A cysteine on a short helix marks one side of this binding site, which runs across a loop to a neighbouring patch of polar and charged residues. The target is ribosomal RNA small subunit methyltransferase G from Oscillospiraceae, and a 72-residue minibinder meets it with its first and third helices. Every structure here, and every verdict on binding, comes from computation rather than experiment.

Target: MLPDFELCCSDFHSAGLILTRELYGKLEKYAEFLVNYNEKVNLTAITEPVEVLRKHFIDSIIMSQQVDIPENSAIIDVGTGAGFPSVPLKLYRPDIRLTLLDSLNKRIDFLRQLCDILEIEAEFIHGRAEDVSKMPEYREKYDFSCARAVANMALLSELCIPFVRVGGSFIAMKGPNEDISLGENAVHILGGTLASVVEYDLFDEKRRIVNVKKISQTPSKYPRNSSQIKKKTL

Starting binder: DRELERELASLQDELYFIMMRLQARGYLTDDEYDRLADLMRRARKMIRNPRFRNRAKHFIRQVRAVLAEAAR

Predicted starting complex, target first:
């Protein structure tokens, strides 16, 4: 399912990362389970071994290099899908306290089975982010929220920032083409500030990590309900 | 900062080759253990520079991962 260990080591090295045999074994189980499960439940368009290695695993783990994630940080992955970016990150950083949120029950079912196979613990939430982040047990309770999605920055910010405690961060993983400044007003309304945008090369692609620092509480009227969000982003 | 960038790249290369030898032989030599300690000391000096702090901390975690691999 993945390339052999030596080729994977070389690719990790090119990204400034180290691949141990132990991590390789877990990533191989992940890739095998994902590709097999994907035949029944459409989780990802990316199933080629080298593309899974680079675009899913390495891209996910690079966050640990670019963002200061303290030991035992609580992280919620919003709209996690097939577990990217946070499940590869948890494999690399087992101390992370991980919550996986997705609105599709079939994806949550996949993630429960995946985490059992990988022998990692996580909390699983089947629900919409705009509903869950209103619940006191989840609102502003995380050191980090993260998302890897094509949705624009304003939309992602409304879904993700309300989970973050003051002093924490929302981390968005983006491609090179979106004008991030278009989300800046939404970020400010939600209690954050654009702290950094870091570009990096992922082999033949340009990628970005956006760090939104939570500097004040999100006003209680946010996030808006699903209908309001669908009509107009902030 | 160009000098620190080259130093970080050098640390990463040295760790990579040590790890590849560990994988090929199944153990680290005493000299390689001493080298890993040296890599950690050099990375710790970089933590003082905010621009390199996160990557230096990450590198130190990587050295610890190689040490854990060697202990298996």
């Amino acid at each position: 399912m993945l390339p052999d260990f030596e080729l994977c080591c070389s690719d990790f090295h090119s990204a400034g990362l180290i691949l141990t045999r132990e991590l390789y074994g877990k990533l191989e189980k992940y890739a095998e389970f994902l590709v097999n499960y994907n035949e029944k439940v459409n989780l990802t368009a990316i199933t080629e071994p080298v593309e899974v290695l680079r675009k899913h695993f390495i891209d996910s783990i690079i966050m640990s290099q670019q963002v200061d994630i303290p030991e035992n940080s609580a992280i919620i992955d919003v709209g996690t899908g097939a577990g990217f970016p946070s499940v590869p990150l948890k494999l690399y950083r087992p101390d992370i306290r991980l919550t996986l949120l997705d609105s599709l029950n079939k994806r949550i079912d996949f993630l429960r089975q995946l985490c059992d196979i990988l022998e990692i613990e996580a909390e699983f939430i089947h629900g919409r982010a705009e509903d869950v982040s209103k619940m006191p047990e989840y609102r502003e309770k995380y050191d980090f929220s993260c998302a890897r999605a094509v949705a624009n920055m304003a939309l992602l910010s409304e879904l993700c920032i309300p989970f973050v405690r003051v002093g924490g961060s929302f981390i968005a993983m983006k491609g090179p083409n979106e004008d991030i400044s278009l989300g800046e007003n939404a970020v400010h309304i939600l209690g954050g500030t654009l702290a950094s945008v870091v570009e990096y090369d992922l082999f033949d692609e340009k990628r970005r990590i956006v760090n939104v620092k939570k500097i004040s509480q999100t006003p209680s009227k946010y996030p808006r309900n699903s209908s309001q969000i669908k009509k107009k982003t902030l | 900062d160009r000098e620190l960038e080259r130093e970080l790249a050098s640390l990463q290369d040295e760790l990579y080759f040590i790890m590849m030898r560990l994988q090929a032989r199944g153990y680290l030599t005493d000299d390689e253990y001493d080298r890993l300690a040296d890599l950690m000391r050099r990375a710790r000096k970089m933590i003082r520079n905010p621009r390199f702090r996160n990557r230096a901390k990450h590198f130190i975690r990587q050295v610890r991962a190689v040490l854990a691999e060697a202990a298996r």

Each trial makes its swaps in the working design, the best binder so far.

Would swapping leucine 15 to valine, tyrosine 16 to glutamate and glutamate 69 to arginine make binding weaker or stronger? Much weaker, the prediction says. The original residues touch the target's Ile18, its Cys9 and His13, and its Arg21, respectively. The variant cannot be placed reliably, and no single swap can be blamed.

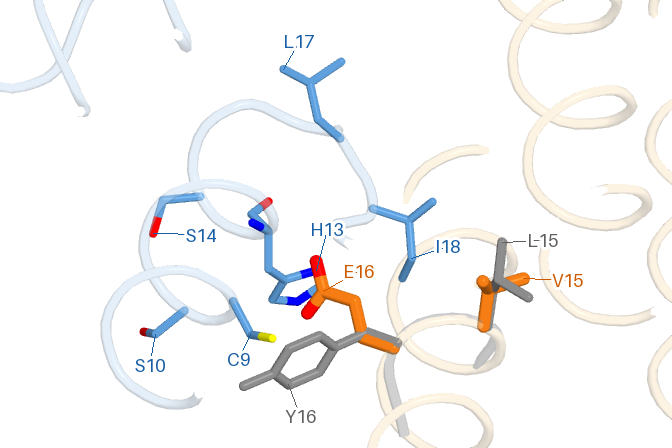
Tyrosine 16 to glutamate and leucine 15 to valine, overlaid on the earlier pose near target Cys9, His13 and Ile18, with old side chains gray, new ones orange and target residues blue. Here and below, any dashes link polar atoms that lie close in one sampled model; the text goes by what most predictions agree on, which may be fewer bonds.

What does tyrosine 16 to glycine alone do to the complex? It greatly weakens predicted binding. The ring, on the first helix, rests against the target's Cys9 and His13, and without it no dependable pose emerges. Glycine probably leaves that surface uncovered and may also loosen the helix.

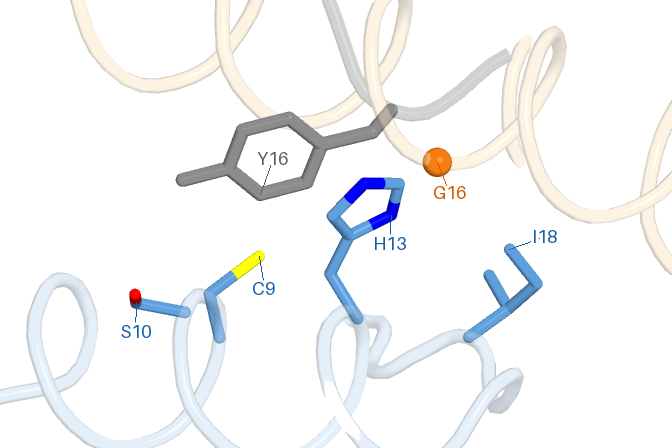
Tyrosine 16 to glycine, beside target Cys9 and His13.

Would you keep tyrosine 16 to methionine or drop it? Drop it; modelled binding falls sharply. Methionine is large and hydrophobic, yet the binder again finds no convincing position. This suggests that the target's Cys9 and His13 favor a flat ring over a flexible chain.

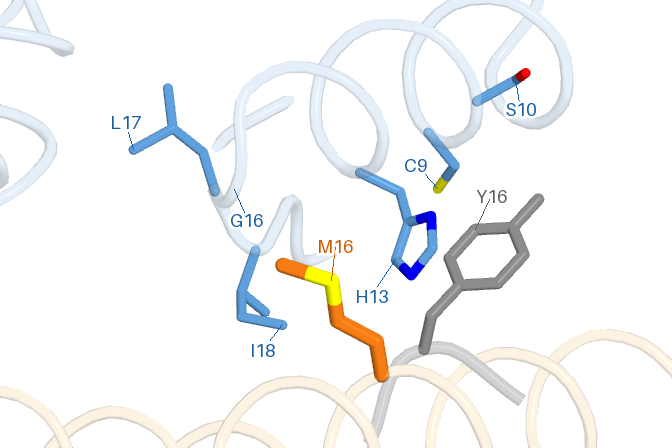
Tyrosine 16 to methionine, beside target Cys9 and His13.

Do leucine 15 to phenylalanine, tyrosine 16 to serine and glutamine 62 to methionine make a better binder? No, a far poorer one by prediction. The old residues cover the target's Cys9, His13, Leu17 and Ile18, while the variant's placement is uncertain. Losing the tyrosine ring could be enough to explain this.

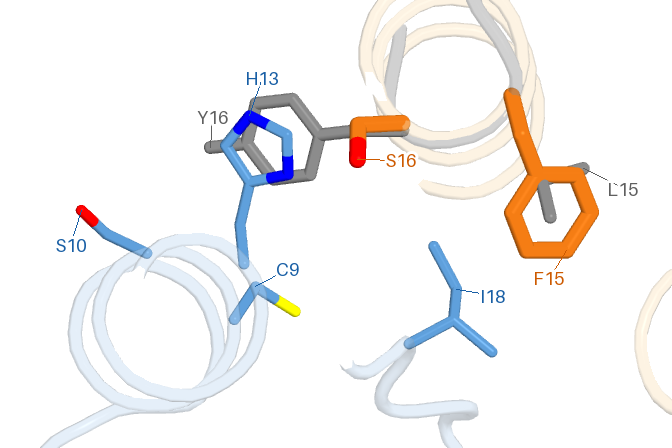
Tyrosine 16 to serine and leucine 15 to phenylalanine, overlaid on the earlier pose near target Cys9, His13 and Ile18.

Does asparagine 54 to alanine reduce the binder's hold? No, the predicted hold becomes firmer, and this variant becomes the working design. On the third helix, asparagine touches only the target's Asp68, whereas alanine nestles against Gln66, Val67 and Asp68. Binder Arg55 also gains a backbone-to-backbone hydrogen bond with target Gln65, though binder Glu69 slips from Arg21. The small methyl group seems to let the helix sit closer.

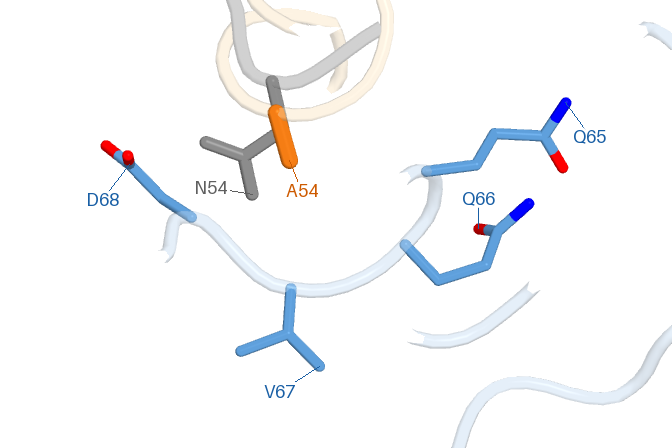
Asparagine 54 to alanine, beside target Gln66, Val67 and Asp68.

Do methionine 19 to aspartate, glutamine 62 to alanine and glutamate 69 to arginine damage binding? They do, severely, in the model. Methionine leans on the target's Thr20, and glutamine covers Leu17 and Ile18 while hydrogen bonding to the Ile18 backbone. Their replacements only graze Ile18, although the new arginine reaches Thr20. A carboxylate beside a hydrophobic residue may add to the cost.

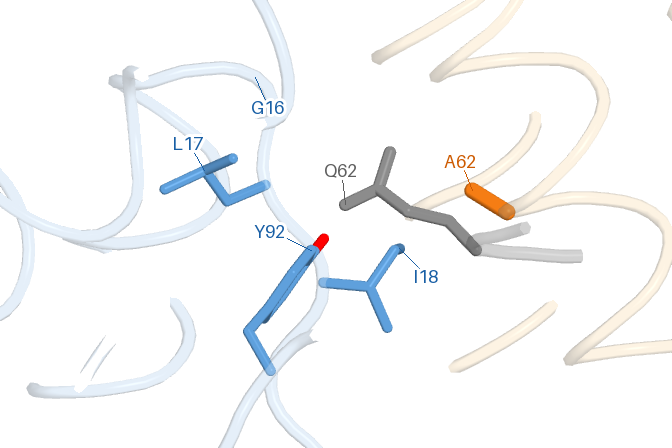
Glutamine 62 to alanine, beside target Leu17, Ile18 and Tyr92.

Would alanine 54 to arginine, arginine 61 to glutamate and arginine 72 to valine bind more weakly or more strongly? Far more weakly, as computed. The swaps put bulk where alanine fits snugly and remove the arginines that form salt bridges with the target's Glu71 and Glu22. No trustworthy pose remains, perhaps through both crowding and charge repulsion.

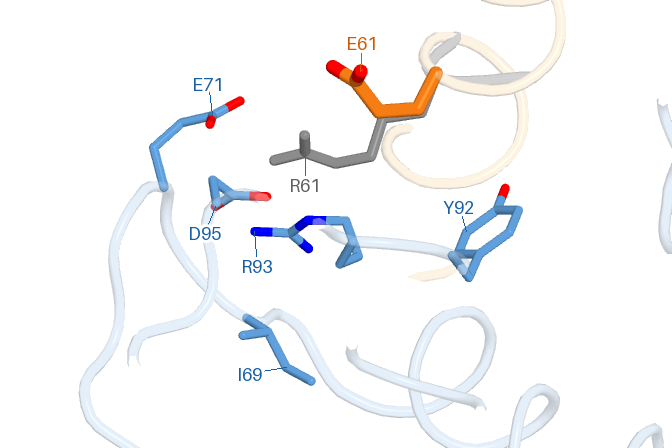
Arginine 61 to glutamate, overlaid on the earlier pose near target Glu71 and Arg93.

What do methionine 19 to valine, alanine 54 to histidine and glutamate 69 to tyrosine do to the complex? They weaken it greatly in the prediction. The binder adopts a different pose, where none of the new residues keeps a steady contact. Histidine may be too large for alanine's place against the target's Gln66 to Asp68, but it is not tested alone.

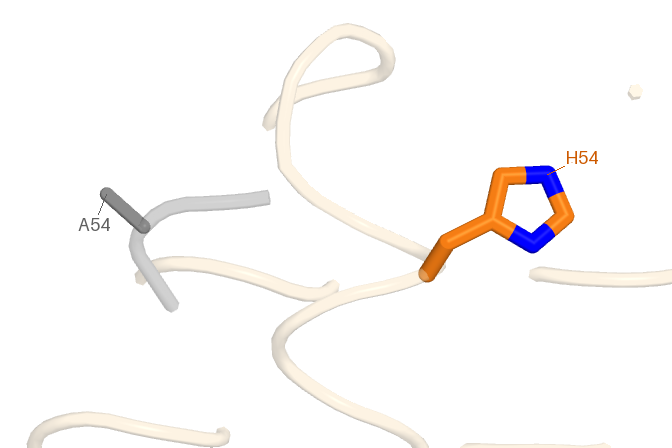
Alanine 54 to histidine, with the old binder overlaid on the new pose and no target residue near enough to draw.

Would you keep leucine 15 to isoleucine, alanine 54 to proline and glutamate 69 to proline? Drop them; expected binding suffers badly. Isoleucine only brushes the target's Ile18, Pro54 retains just Gln66, and Pro69 has no lasting partner. Binder Arg61 also loses its salt bridge to Glu71. Prolines lack a backbone hydrogen bond donor and may distort the third helix.

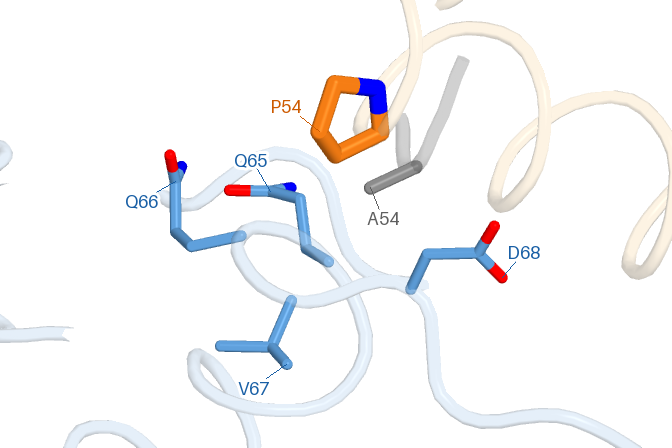
Alanine 54 to proline, beside target Gln66, Val67 and Asp68.

Is the binder better with methionine 20 to tyrosine, arginine 61 to isoleucine and arginine 72 to leucine? No, it is predicted to be much poorer. Position 20 loses the target's Cys9. Isoleucine still touches Arg93 and removes a like-charge pairing there, but the salt bridges to Glu71 and Glu22 disappear, which may cost more.

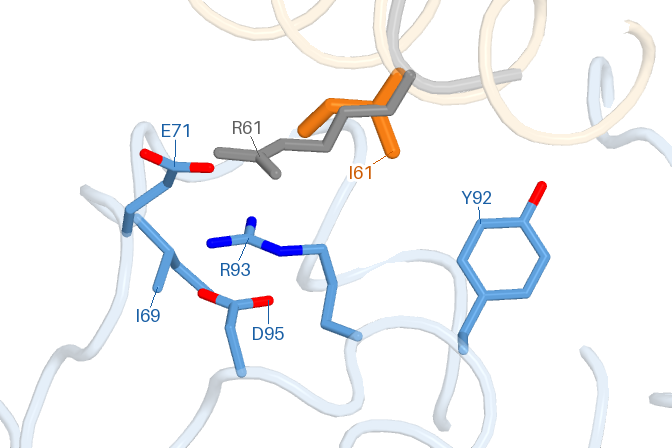
Arginine 61 to isoleucine, beside target Glu71 and Arg93.

Do alanine 24 to arginine, aspartate 38 to glutamate and glutamine 62 to serine loosen the hold? No, the modelled hold tightens, and all three pass into the working design. Positions 24 and 38 have no steady target contact before or after. Serine gives up glutamine's contact with the target's Leu17 and its bond to the Ile18 backbone, but stays against Ile18 and hydrogen bonds to Tyr92. Binder His58 now reaches Leu17, Met19 reaches Ile18, and Tyr16 adds Ser10. Serine is a plausible contributor, though its effect is not isolated.

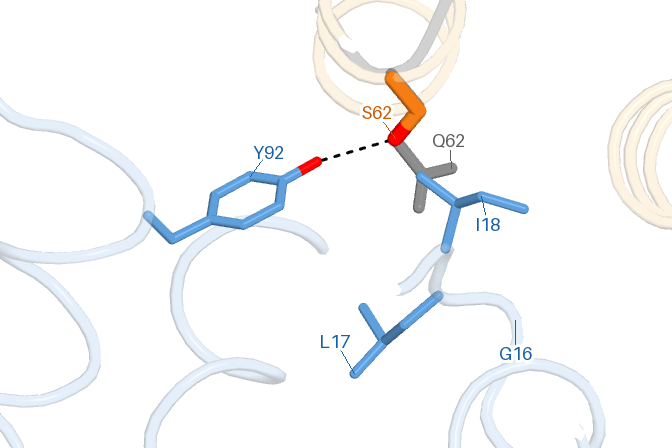
Glutamine 62 to serine, beside target Leu17, Ile18 and Tyr92.

Do glutamine 12 to methionine, phenylalanine 17 to aspartate and serine 62 to asparagine harm binding? They do; predicted binding drops steeply. Methionine extends from the target's Gly16 to His13, Leu17 and Ile18, asparagine preserves serine's contacts, and position 17 stays off the interface. The contacts do not explain this loss.

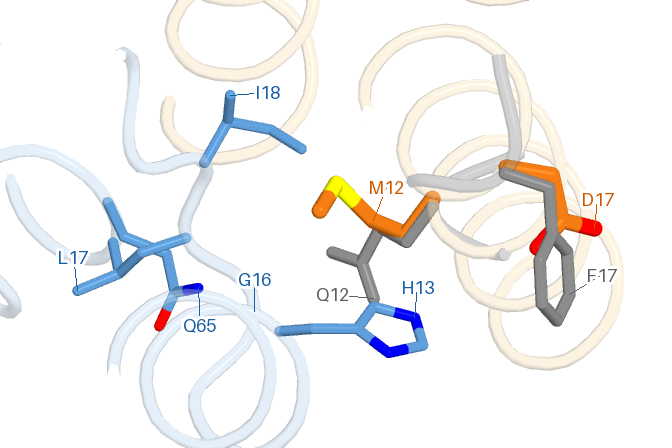
Glutamine 12 to methionine and phenylalanine 17 to aspartate, with target His13, Gly16, Leu17 and Ile18.

Would aspartate 13 to serine, tyrosine 16 to phenylalanine and histidine 58 to serine weaken or strengthen binding? Weaken it, most likely. Phenylalanine keeps tyrosine's contacts, but Ser13 loses the hydrogen bond to the target's His13. Histidine 58 touches Leu17 and Gln65 and hydrogen bonds to Ser64 and Tyr92, while serine manages only a bond to Gln65. Both serines appear too short for their places.

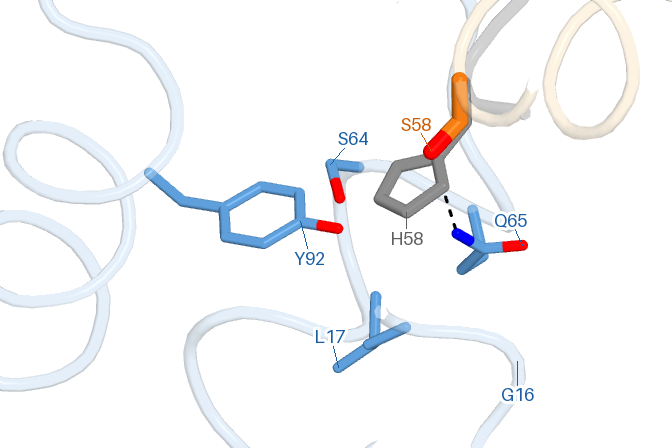
Histidine 58 to serine, beside target Leu17, Ser64, Gln65 and Tyr92.

What do leucine 15 to serine, tyrosine 16 to phenylalanine and arginine 61 to alanine do to the complex? They markedly weaken it in the model. The ring again stays on the target's Cys9, Ser10 and His13. However, serine scarcely reaches Ile18, binder Met19 leaves it too, and alanine loses Glu71 and Arg93. Lost hydrophobic cover and the missing salt bridge are likely causes.

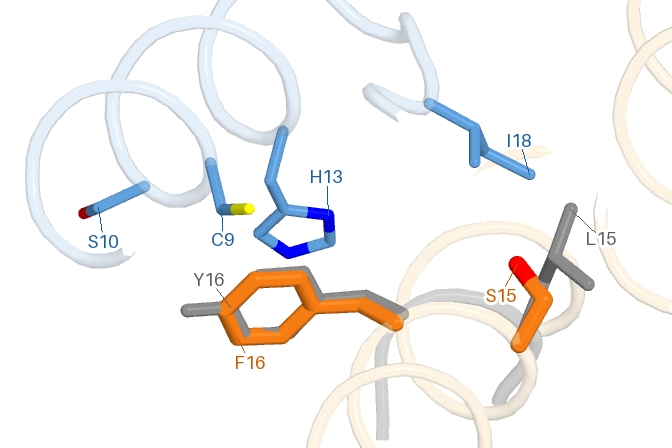
Tyrosine 16 to phenylalanine and leucine 15 to serine, beside target Cys9, His13 and Ile18.

Would you keep aspartate 13 to glutamine, tyrosine 16 to tryptophan and methionine 20 to leucine? Drop them; computed binding is far worse. Tryptophan retains tyrosine's partners, but glutamine loses the bond to the target's His13 and leucine loses Cys9. Across the interface, binder His58 and Ser62 lose hydrogen bonds to Ser64 and Tyr92, respectively, suggesting a wider disturbance.

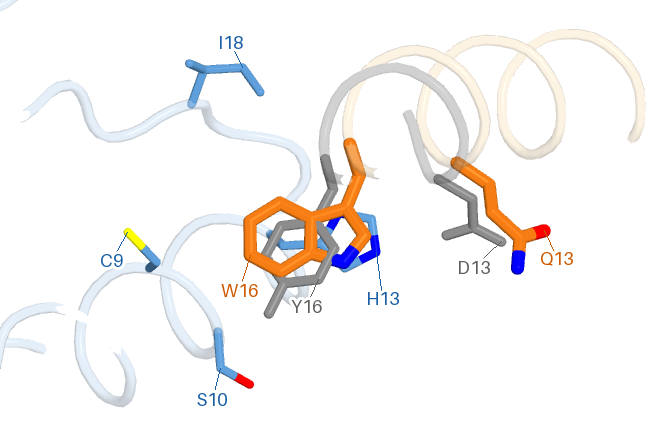
Tyrosine 16 to tryptophan and aspartate 13 to glutamine, beside target Cys9, Ser10 and His13.

Does glutamine 12 to isoleucine alone give a better binder? No, the prediction is much poorer. Glutamine lies against the target's Gly16, whereas isoleucine has no steady contact and the binder takes another pose. A branched, nonpolar side chain may fit badly against this exposed loop backbone.

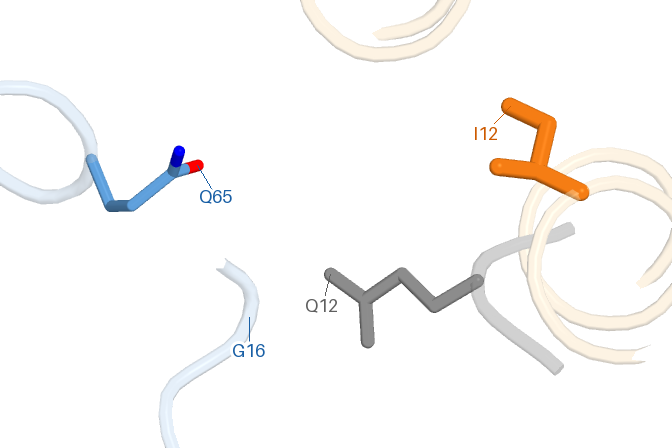
Glutamine 12 to isoleucine, near target Gly16 and Gln65.

Do glutamine 23 to phenylalanine, alanine 54 to glycine and arginine 55 to histidine reduce the hold? Yes, the expected hold is weaker. Phenylalanine touches the target's Phe5 and Arg21 but cannot make glutamine's hydrogen bond to Arg21. Glycine leaves Gln66 to Asp68, and histidine touches Gln65 without the backbone bond. The pose shifts and binder Lys57 loses its salt bridge to Asp68, so the third helix seems less well anchored.

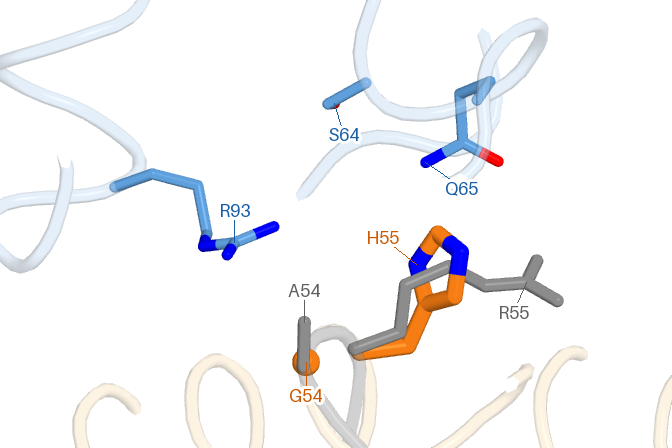
Alanine 54 to glycine and arginine 55 to histidine, with the old binder overlaid on the new pose near target Ser64, Gln65 and Arg93.

The best design overall carries alanine 24 to arginine, aspartate 38 to glutamate, asparagine 54 to alanine and glutamine 62 to serine. It is predicted to bind far better than the start, with a confidently modelled interface.

Final binder: DRELERELASLQDELYFIMMRLQRRGYLTDDEYDRLAELMRRARKMIRNPRFRARAKHFIRSVRAVLAEAAR

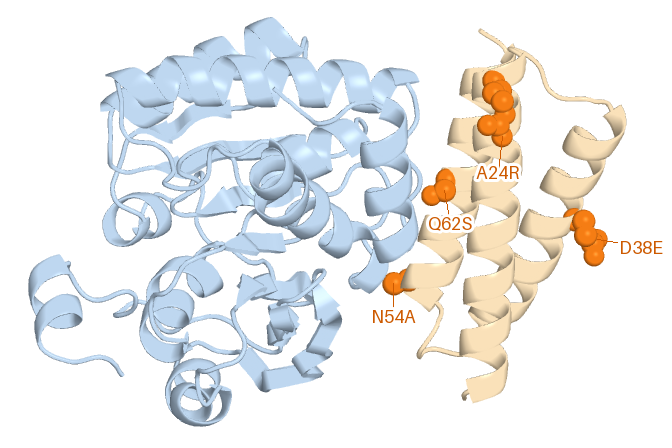
The final complex, with the target pale blue, the binder pale orange and side chains that differ from the start as orange spheres.

On the binder's first helix, the predictions favor tyrosine at 16 over the target's Cys9, Ser10 and His13, and glutamine at 12 beside Gly16. Other aromatic rings at 16 keep the contacts but appear only in poorer combinations. Evidence from combined swaps supports hydrophobic Leu15 and Met19 against Ile18, Met20 against Cys9, and hydrogen bonds from Asp13 to His13 and Gln23 to Arg21.

On the third helix, they favor compact alanine at 54 against the target's Gln66 to Asp68. Less directly, they support His58 and a small polar Ser62 around Tyr92, with positive Lys57 and Arg61 facing Asp68 and Glu71. They argue against nonaromatic residues at 16 and isoleucine at 12 and, more tentatively, against bulk or glycine at 54, prolines in this helix and giving up its salt bridges.